A phenylalanine in a loop, close to a stretch of acidic helix, marks this binding site on bis(5'-adenosyl)-triphosphatase from asterids. The binder is a 90-residue minibinder that reaches the site mainly with its second and third helices. All structures and binding effects here are predicted by computation, and none has been measured.

Target sequence: MEATSYMFGPYKIDKKEVFYSTDFSYALVNLRPLLPVHVLVCPRREVQRFAELTTDETSDLWITAQKVGKQLESYHKASSLTFTIQDGPQAGQTVPHVHIHIIPRKSGDFEKNDEIYDALDVKEKEMKQSLDLDKERKDRSIEEMAEEADEYRKLF

Starting binder: GEEARRRAEEKLRRVKAMLAEIQELAKGVKSKELKKLARFFRYNAIMLMGQLELLIEGKLKPSKFRRFRFRRLEEFYREVKEKLLKELAQ

Backbone model:
Amino acid sequence: MEATSYMFGPYKIDKKEVFYSTDFSYALVNLRPLLPVHVLVCPRREVQRFAELTTDETSDLWITAQKVGKQLESYHKASSLTFTIQDGPQAGQTVPHVHIHIIPRKSGDFEKNDEIYDALDVKEKEMKQSLDLDKERKDRSIEEMAEEADEYRKLF
Amino acid sequence: GEEARRRAEEKLRRVKAMLAEIQELAKGVKSKELKKLARFFRYNAIMLMGQLELLIEGKLKPSKFRRFRFRRLEEFYREVKEKLLKELAQ
């Protein structure tokens, strides 16, 4: 399946940053200068809230997240995963499109286990800022994210 | 091989030093947002250290390690350090 366009809210995602997709969902590497350990799984349809997904979309989204998470945990030699959705602005959603954060976890990554949610708040804000500036993104940044996506693409 | 291992060891020492410095600076900061930023830096540093350790142990091929991962962490370090120092200078 090639030449397809991917949307993340109002933002068009370069297909080079997508490393896995189904008829209903896609997975993409991190869009800002962070390690690609943290990835996103999104429905293909622009849907703002989780409850607006169809049954098929919901099932496919989580099966996709399960597959992606398994491969990333193994690839990074992590020992756990955090899967999270910030559903709605008051929960910290910054882009109006359902997205599952998949975060490989290691011993010592945070002093307290729930500090991951502070990091997610920072990540959500940074992601939106990066996408708002995307019109001026350097080719080098896109190429680097494409390389990370290529590594993950080989896992499937 | 051996050159890639030596480079990974040097980078690992650098990441450890950057993390230690950010953690120390963050102790003196009261800003909740800057503390969150420091925790985010810690996560990224720990994950990169893990990749560097795999390189050193021969469990990750050098061709699978992207050099820009270290560059991006170093850029993030400079950003976080600048913000922490600015707050501490008040």

Every mutation is in the binder. Each variant is made from, and compared with, the current lead, which is initially the starting design.

## Position 23

Gln23, in helix 1, only grazes the target's Glu111. What does Gln23→Lys do?

Predicted binding is essentially unchanged. The lysine finds no lasting partner, probably because it lies too far out on the rim to hold a salt bridge.

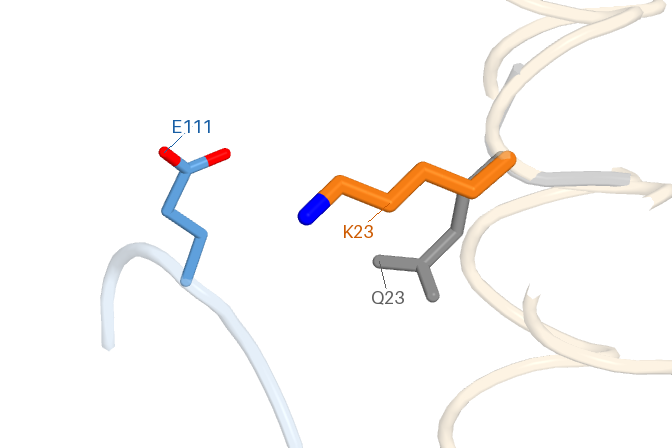
Gln23→Lys near Glu111, with the old side chain in gray, the new one in orange and the target in blue. Here and below, any dashes link polar atoms that lie close in one sampled model; a bond that most other predictions lack is treated as absent in the text.

## Position 72

Arg72, in helix 3, rests against the target's Pro33 and forms a salt bridge with its Glu144. How does Arg72→Tyr compare?

It ranks about level with the current lead. Tyrosine touches both partners and hydrogen-bonds to Glu144, so a neutral donor can apparently stand in for the charge.

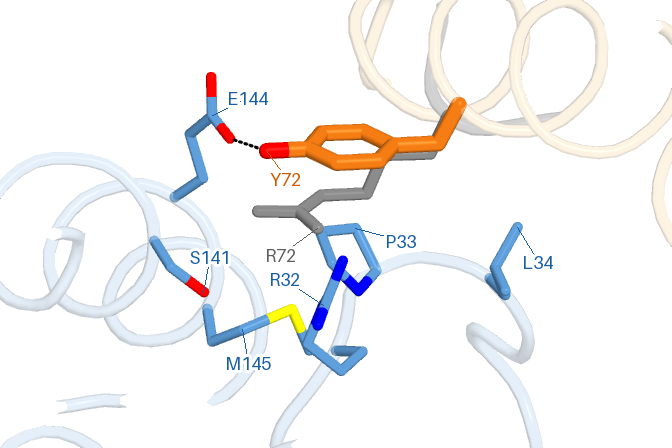
Arg72→Tyr among target residues including Pro33, Leu34 and Glu144.

## Positions 43 and 71

Tyr43, in helix 2, lies against the target's Ile103, Asp109 and Phe110 and hydrogen-bonds to the backbone of Pro104. Arg71, in helix 3, pairs with the target's Glu144, near its Arg140. What follows from Tyr43→Met + Arg71→Asn?

The pair is predicted to destabilize the complex, and no reliable binding arrangement emerges. Methionine lacks tyrosine's ring and hydroxyl, which makes position 43 the likelier cause, though neither mutation is tested alone.

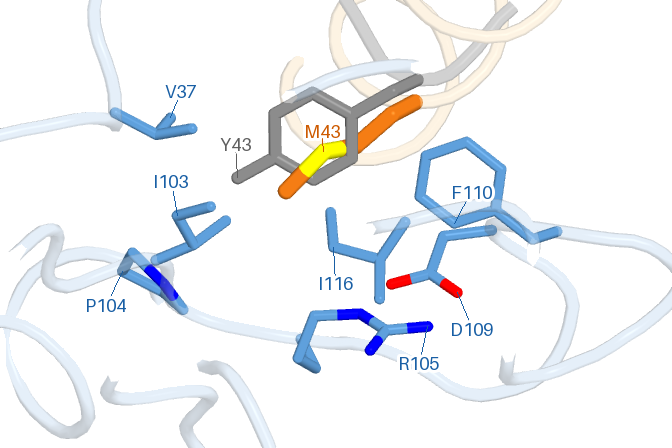
Tyr43→Met with the target's Ile103, Pro104, Asp109 and Phe110.

## Position 71

Arg71 sits between the attraction of the target's Glu144 and the repulsion of its Arg140. What happens with Arg71→Val?

Binding is expected to stay about the same. Valine makes no persistent contact, while the binder's Glu75 picks up a salt bridge to Arg140. The gains and losses may cancel. This tolerance adds to the suspicion that losing Tyr43 hurt the previous variant.

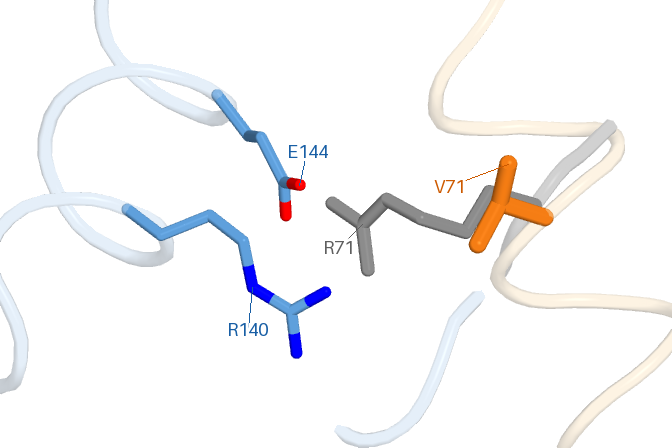
Arg71→Val beside the target's Arg140 and Glu144.

## Position 48

Leu48, in helix 2, touches the target's Leu35. How does the binder respond to Leu48→Tyr?

The ranking hardly moves. Tyrosine has no stable partner, and the binder shifts, losing salt bridges to the target's Asp121 and Lys125 while its Phe65 meets the target's Glu147 and Glu148. One set of contacts seems to replace another.

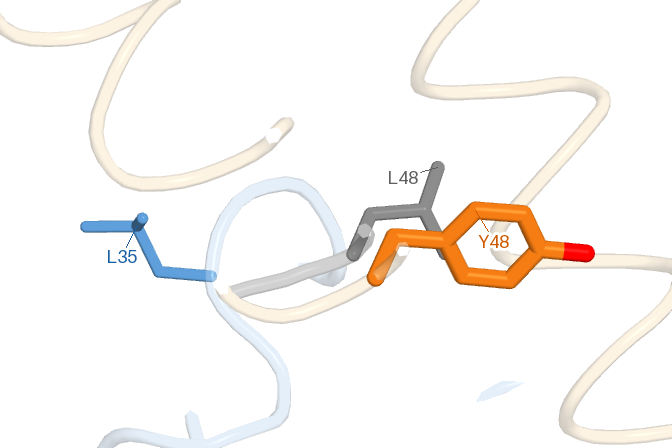
Leu48→Tyr next to the target's Leu35.

## Alanine at position 69

Arg69, in helix 3, contacts the target's Leu35 and forms a salt bridge with its Glu148. What is the effect of Arg69→Ala?

Predicted binding holds steady. Alanine touches the target's Pro36, as does the binder's Phe65, and the salt bridges to Asp121 and Lys125 again disappear. The new nonpolar contacts may make up for the lost ionic ones.

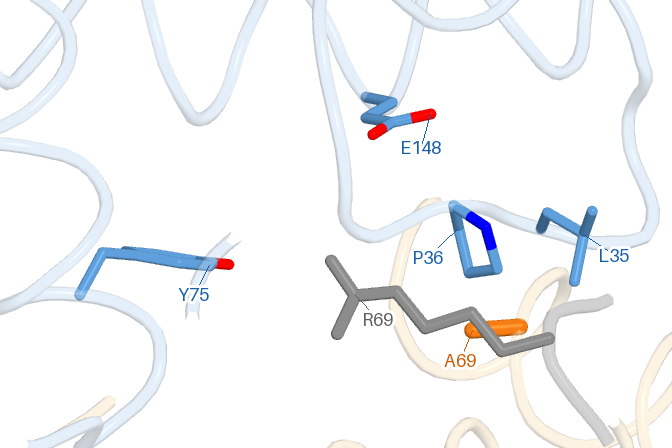
Arg69→Ala with the target's Leu35, Pro36 and Glu148.

## Isoleucine at position 69

The current lead still has Arg69 against the target's Leu35 and Glu148. Where does Arg69→Ile rank?

It too is on a par with the current lead. Isoleucine meets Pro36 just as alanine does, suggesting that neither charge nor size matters much here.

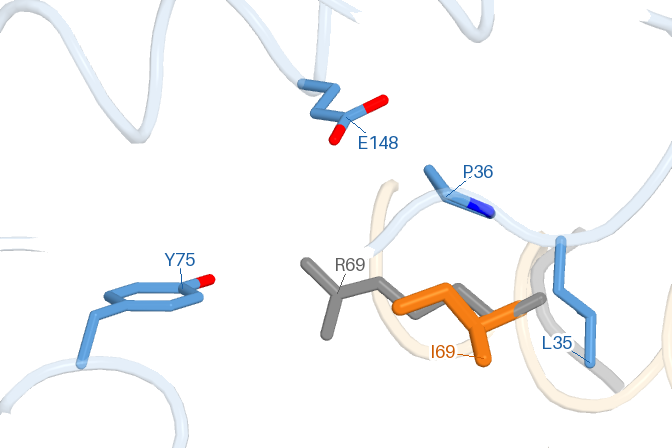
Arg69→Ile with the target's Leu35, Pro36 and Glu148.

## Positions 47 and 72

Met47, in helix 2, lies against the target's Val37 and Lys106, while Arg72 contacts its Pro33 and Glu144. What comes of Met47→Phe + Arg72→His?

Together they leave the predicted stability much as it was. Phenylalanine keeps methionine's partners and adds the target's Pro104 and Arg105, and histidine hydrogen-bonds to Glu144. The binder's Gln51 loses its hydrogen bond to the target's His76. Both side chains appear to fit, although opposing effects could be hidden.

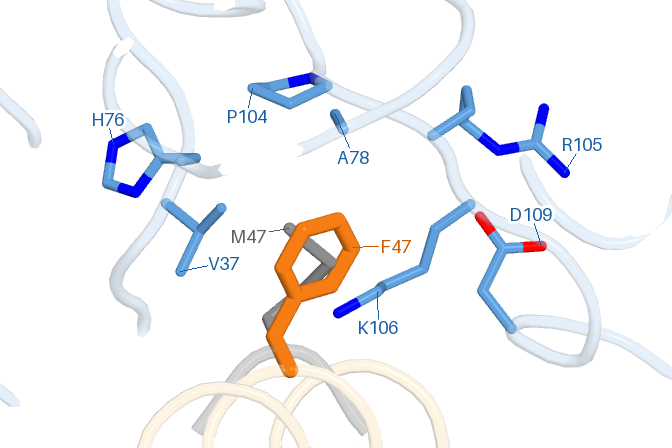
Met47→Phe among the target's Val37, Pro104, Arg105 and Lys106.

## Position 40

Phe40, in helix 2, covers the target's Ala119, Val122 and Lys123. Does Phe40→Tyr make a difference?

No real difference in binding is predicted. The ring keeps those contacts and also reaches the target's Leu34. The added hydroxyl forms no hydrogen bond to the target, so the ring probably does the work in both cases.

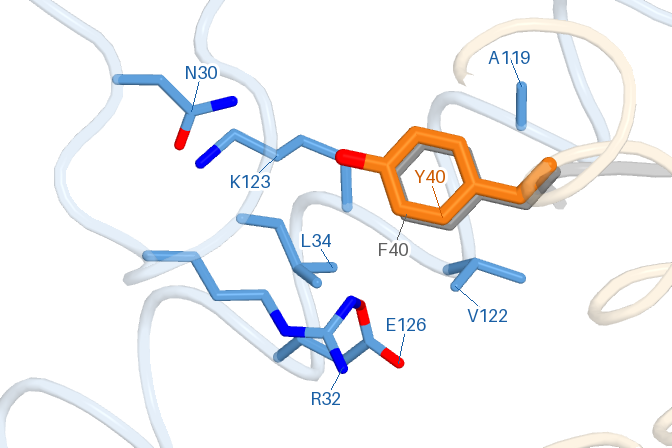
Phe40→Tyr near the target's Leu34, Ala119, Val122 and Lys123.

## Positions 46 and 48

In helix 2, Ile46 sits against the target's Gly108 and Asp109, and Leu48 against its Leu35. How does Ile46→Val + Leu48→Pro fare?

This variant is expected to be a far weaker binder, and it cannot be placed on the target with confidence. Position 48 tolerates losing its Leu35 contact when it becomes tyrosine, so the likely trouble is proline, which lacks a backbone NH and disrupts helices. A contribution from the valine cannot be excluded.

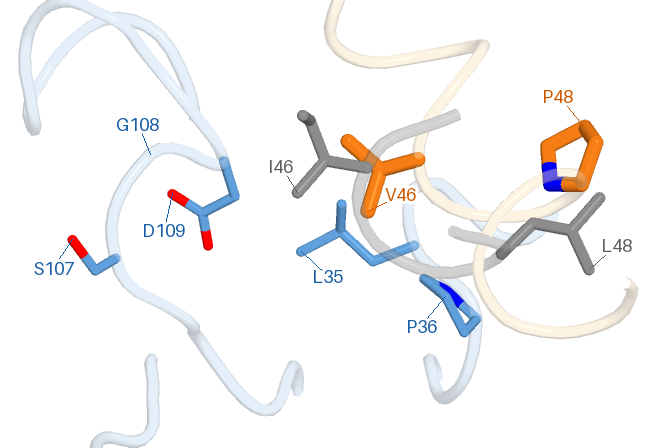
Ile46→Val + Leu48→Pro with the target's Leu35, Gly108 and Asp109.

## Positions 49 and 66

Met49, in helix 2, has no regular contact with the target. Arg66, in helix 3, forms a salt bridge with the target's Glu151 but lies near its Lys154. What does Met49→Gln + Arg66→His bring?

The pair is predicted to strengthen binding, and this variant becomes the current lead. Gln49 stays out of contact, while His66 hydrogen-bonds to the target's Tyr75. The binder shifts, bringing its Gln51 against Tyr75 and its Asn44 into a hydrogen bond with the target's Leu34 backbone, and giving up the salt bridges to Asp121 and Lys125. The new seating and relief from Lys154 may both help, but the credit cannot be divided between the mutations.

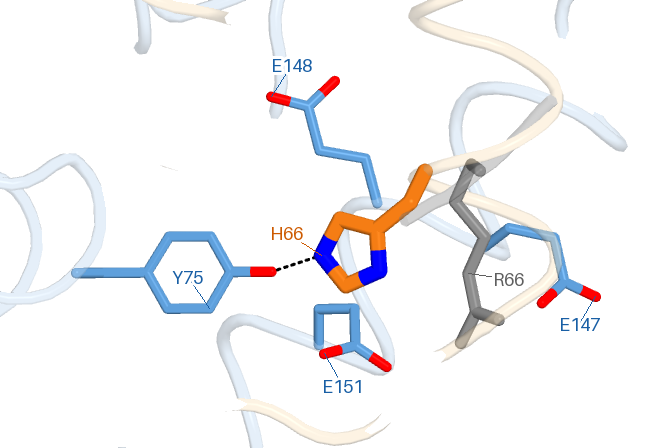
Arg66→His with the target's Tyr75, Glu147, Glu148 and Glu151.

## Position 68

Phe68, in helix 3, now lies along the target's Glu144 and Glu147. What does Phe68→Arg do on this acidic surface?

It ranks much the same, so Phe68 stays. Arginine still touches Glu144 and forms a salt bridge with Glu147, but the binder's Gln51 loosens against the target's Tyr75. An exposed salt bridge competes with water, which may limit its value.

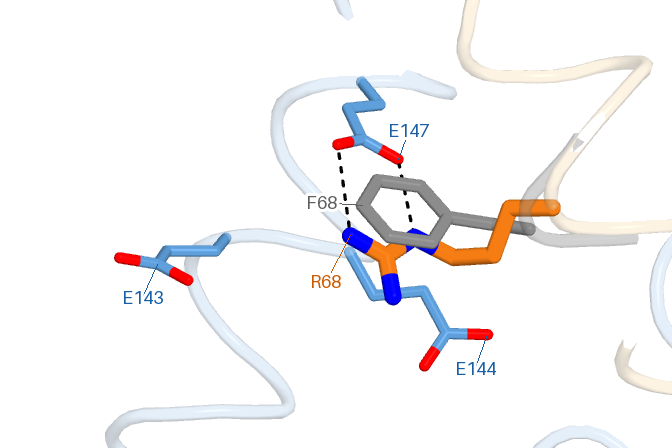
Phe68→Arg beside the target's Glu143, Glu144 and Glu147.

## Position 51

Gln51, in helix 2, contacts the target's Tyr75 and His76 and hydrogen-bonds to both the side chain and backbone of Tyr75. What happens with Gln51→Ile?

The mutation is predicted to stabilize the complex and is carried forward. Isoleucine lies against the same rings without any hydrogen bond, and the binder's Tyr43 trades the target's Leu35 for Pro36. Burying a nonpolar side chain here probably pays better than burying an amide, whose hydrogen bonds largely replace those it had with water.

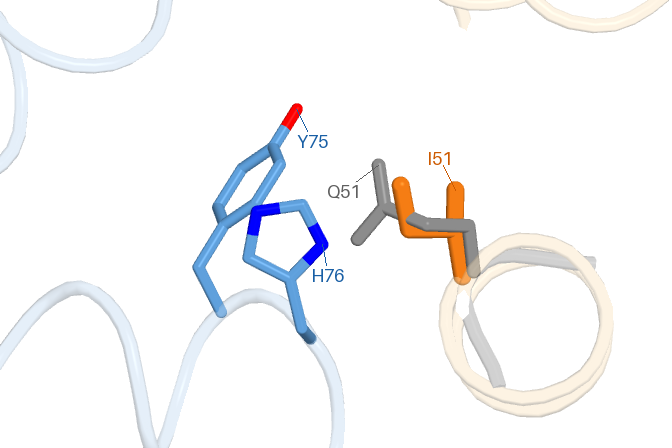
Gln51→Ile with the target's Tyr75 and His76.

## Positions 47 and 53

In helix 2, Met47 now nestles among the target's His76, Pro104 and Lys106, and Glu53 forms a salt bridge with its Lys77. How does Met47→Gly + Glu53→Ser compare?

The combination is predicted to impair binding and is dropped. Glycine only brushes Lys106, serine loses touch with Lys77, and the binder's Ile51 leaves His76. An emptied pocket, a less stable helix and the missing salt bridge could all contribute.

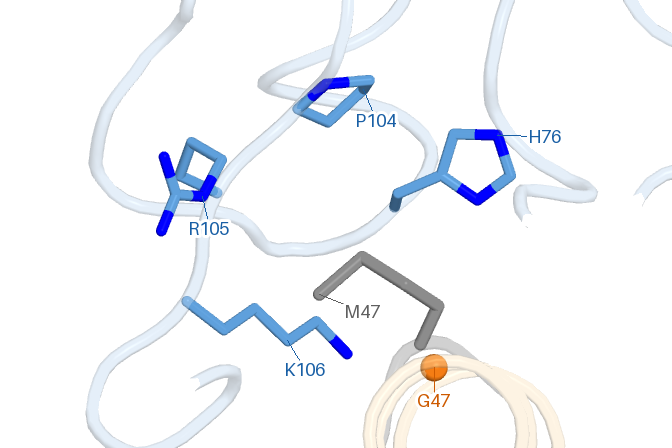
Met47→Gly with the target's His76, Pro104 and Lys106.

## Position 54

Leu54, in helix 2, leans on the target's Lys77. What is the result of Leu54→Asn?

The variant is expected to be a stronger binder and takes over as the current lead. Asparagine keeps the Lys77 contact and hydrogen-bonds to the backbone of the target's Ser74 and Tyr75. These residues lie at the end of a helix, where backbone carbonyls often lack partners, so the amide plausibly caps them in a way leucine cannot.

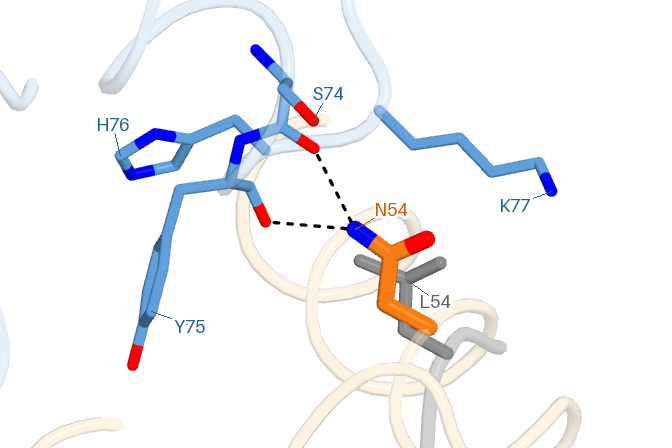
Leu54→Asn with the target's Ser74, Tyr75, His76 and Lys77.

## Position 47

Met47 still occupies the space between the target's His76, Pro104 and Lys106. What does Met47→Arg do there?

It is predicted to weaken binding, so methionine stays. Arginine touches His76 and Pro104 and hydrogen-bonds to the Pro104 backbone, but loses Lys106. The binder's Arg39, Phe40 and Phe65 also shed contacts. A positive charge near Lys106 is probably costly, and a preference for nonpolar bulk would fit the phenylalanine and glycine variants too.

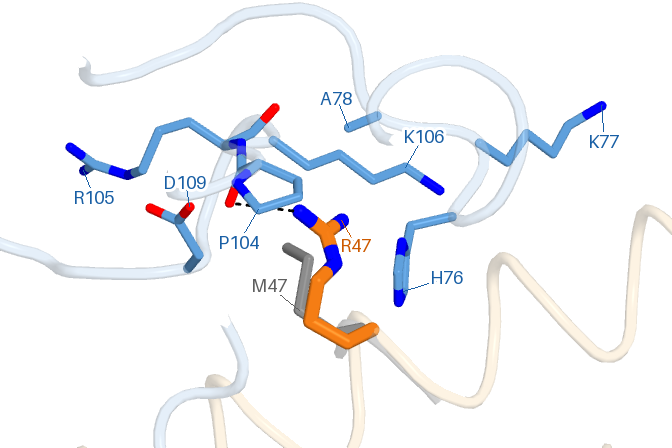
Met47→Arg among the target's His76, Pro104, Arg105 and Lys106.

## Position 39

Arg39, in helix 2, lies against the target's Phe110 and forms salt bridges with its Glu115 and Asp118. How does Arg39→Met fare?

Predicted binding is comparable, and the current lead stands. Methionine touches the target's Phe110, Glu115 and Ala119, so nonpolar contact seems to compensate for the lost salt bridges.

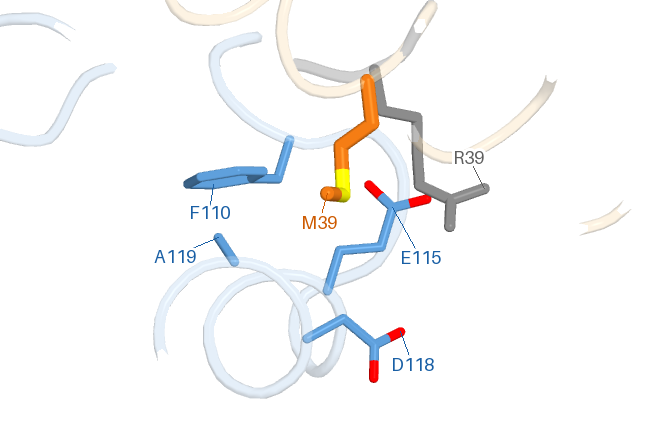
Arg39→Met with the target's Phe110, Glu115, Asp118 and Ala119.

## The resulting design

The best design carries Met49→Gln + Gln51→Ile + Leu54→Asn + Arg66→His. It ranks far better than the start, and its interface is predicted with confidence.

Final binder: GEEARRRAEEKLRRVKAMLAEIQELAKGVKSKELKKLARFFRYNAIMLQGILENLIEGKLKPSKFHRFRFRRLEEFYREVKEKLLKELAQ

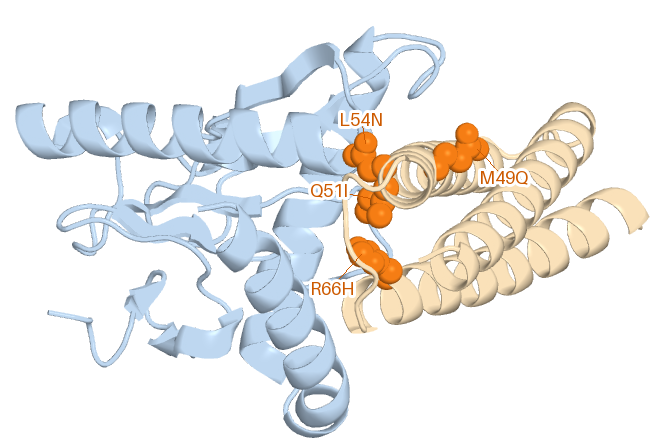
The final complex, with the target in pale blue, the binder in pale orange and the side chains that differ from the start as orange spheres.

## What the target wants

The predictions favor a binder that closely engages the target's segment from Ser74 to Lys77. That means a nonpolar side chain such as isoleucine at binder position 51, against Tyr75 and His76, and an amide at 54 to bond with the exposed backbone. Histidine at 66 offers a hydrogen bond to Tyr75, although its benefit is seen only together with Gln49.

Further along helix 2, the favored design has nonpolar bulk at 47 and an aromatic ring at 40. It also keeps Tyr43, which lies against the target's Phe110 and bonds to its Pro104 backbone, though that residue's importance is inferred from a double mutant.

Binder positions 39, 68, 69, 71 and 72 accept quite different side chains, and making or breaking their salt bridges changes little in the predictions. The things to avoid are arginine at 47 and, on the less certain evidence of paired mutations, glycine at 47, the loss of Tyr43 or Glu53, and proline within helix 2.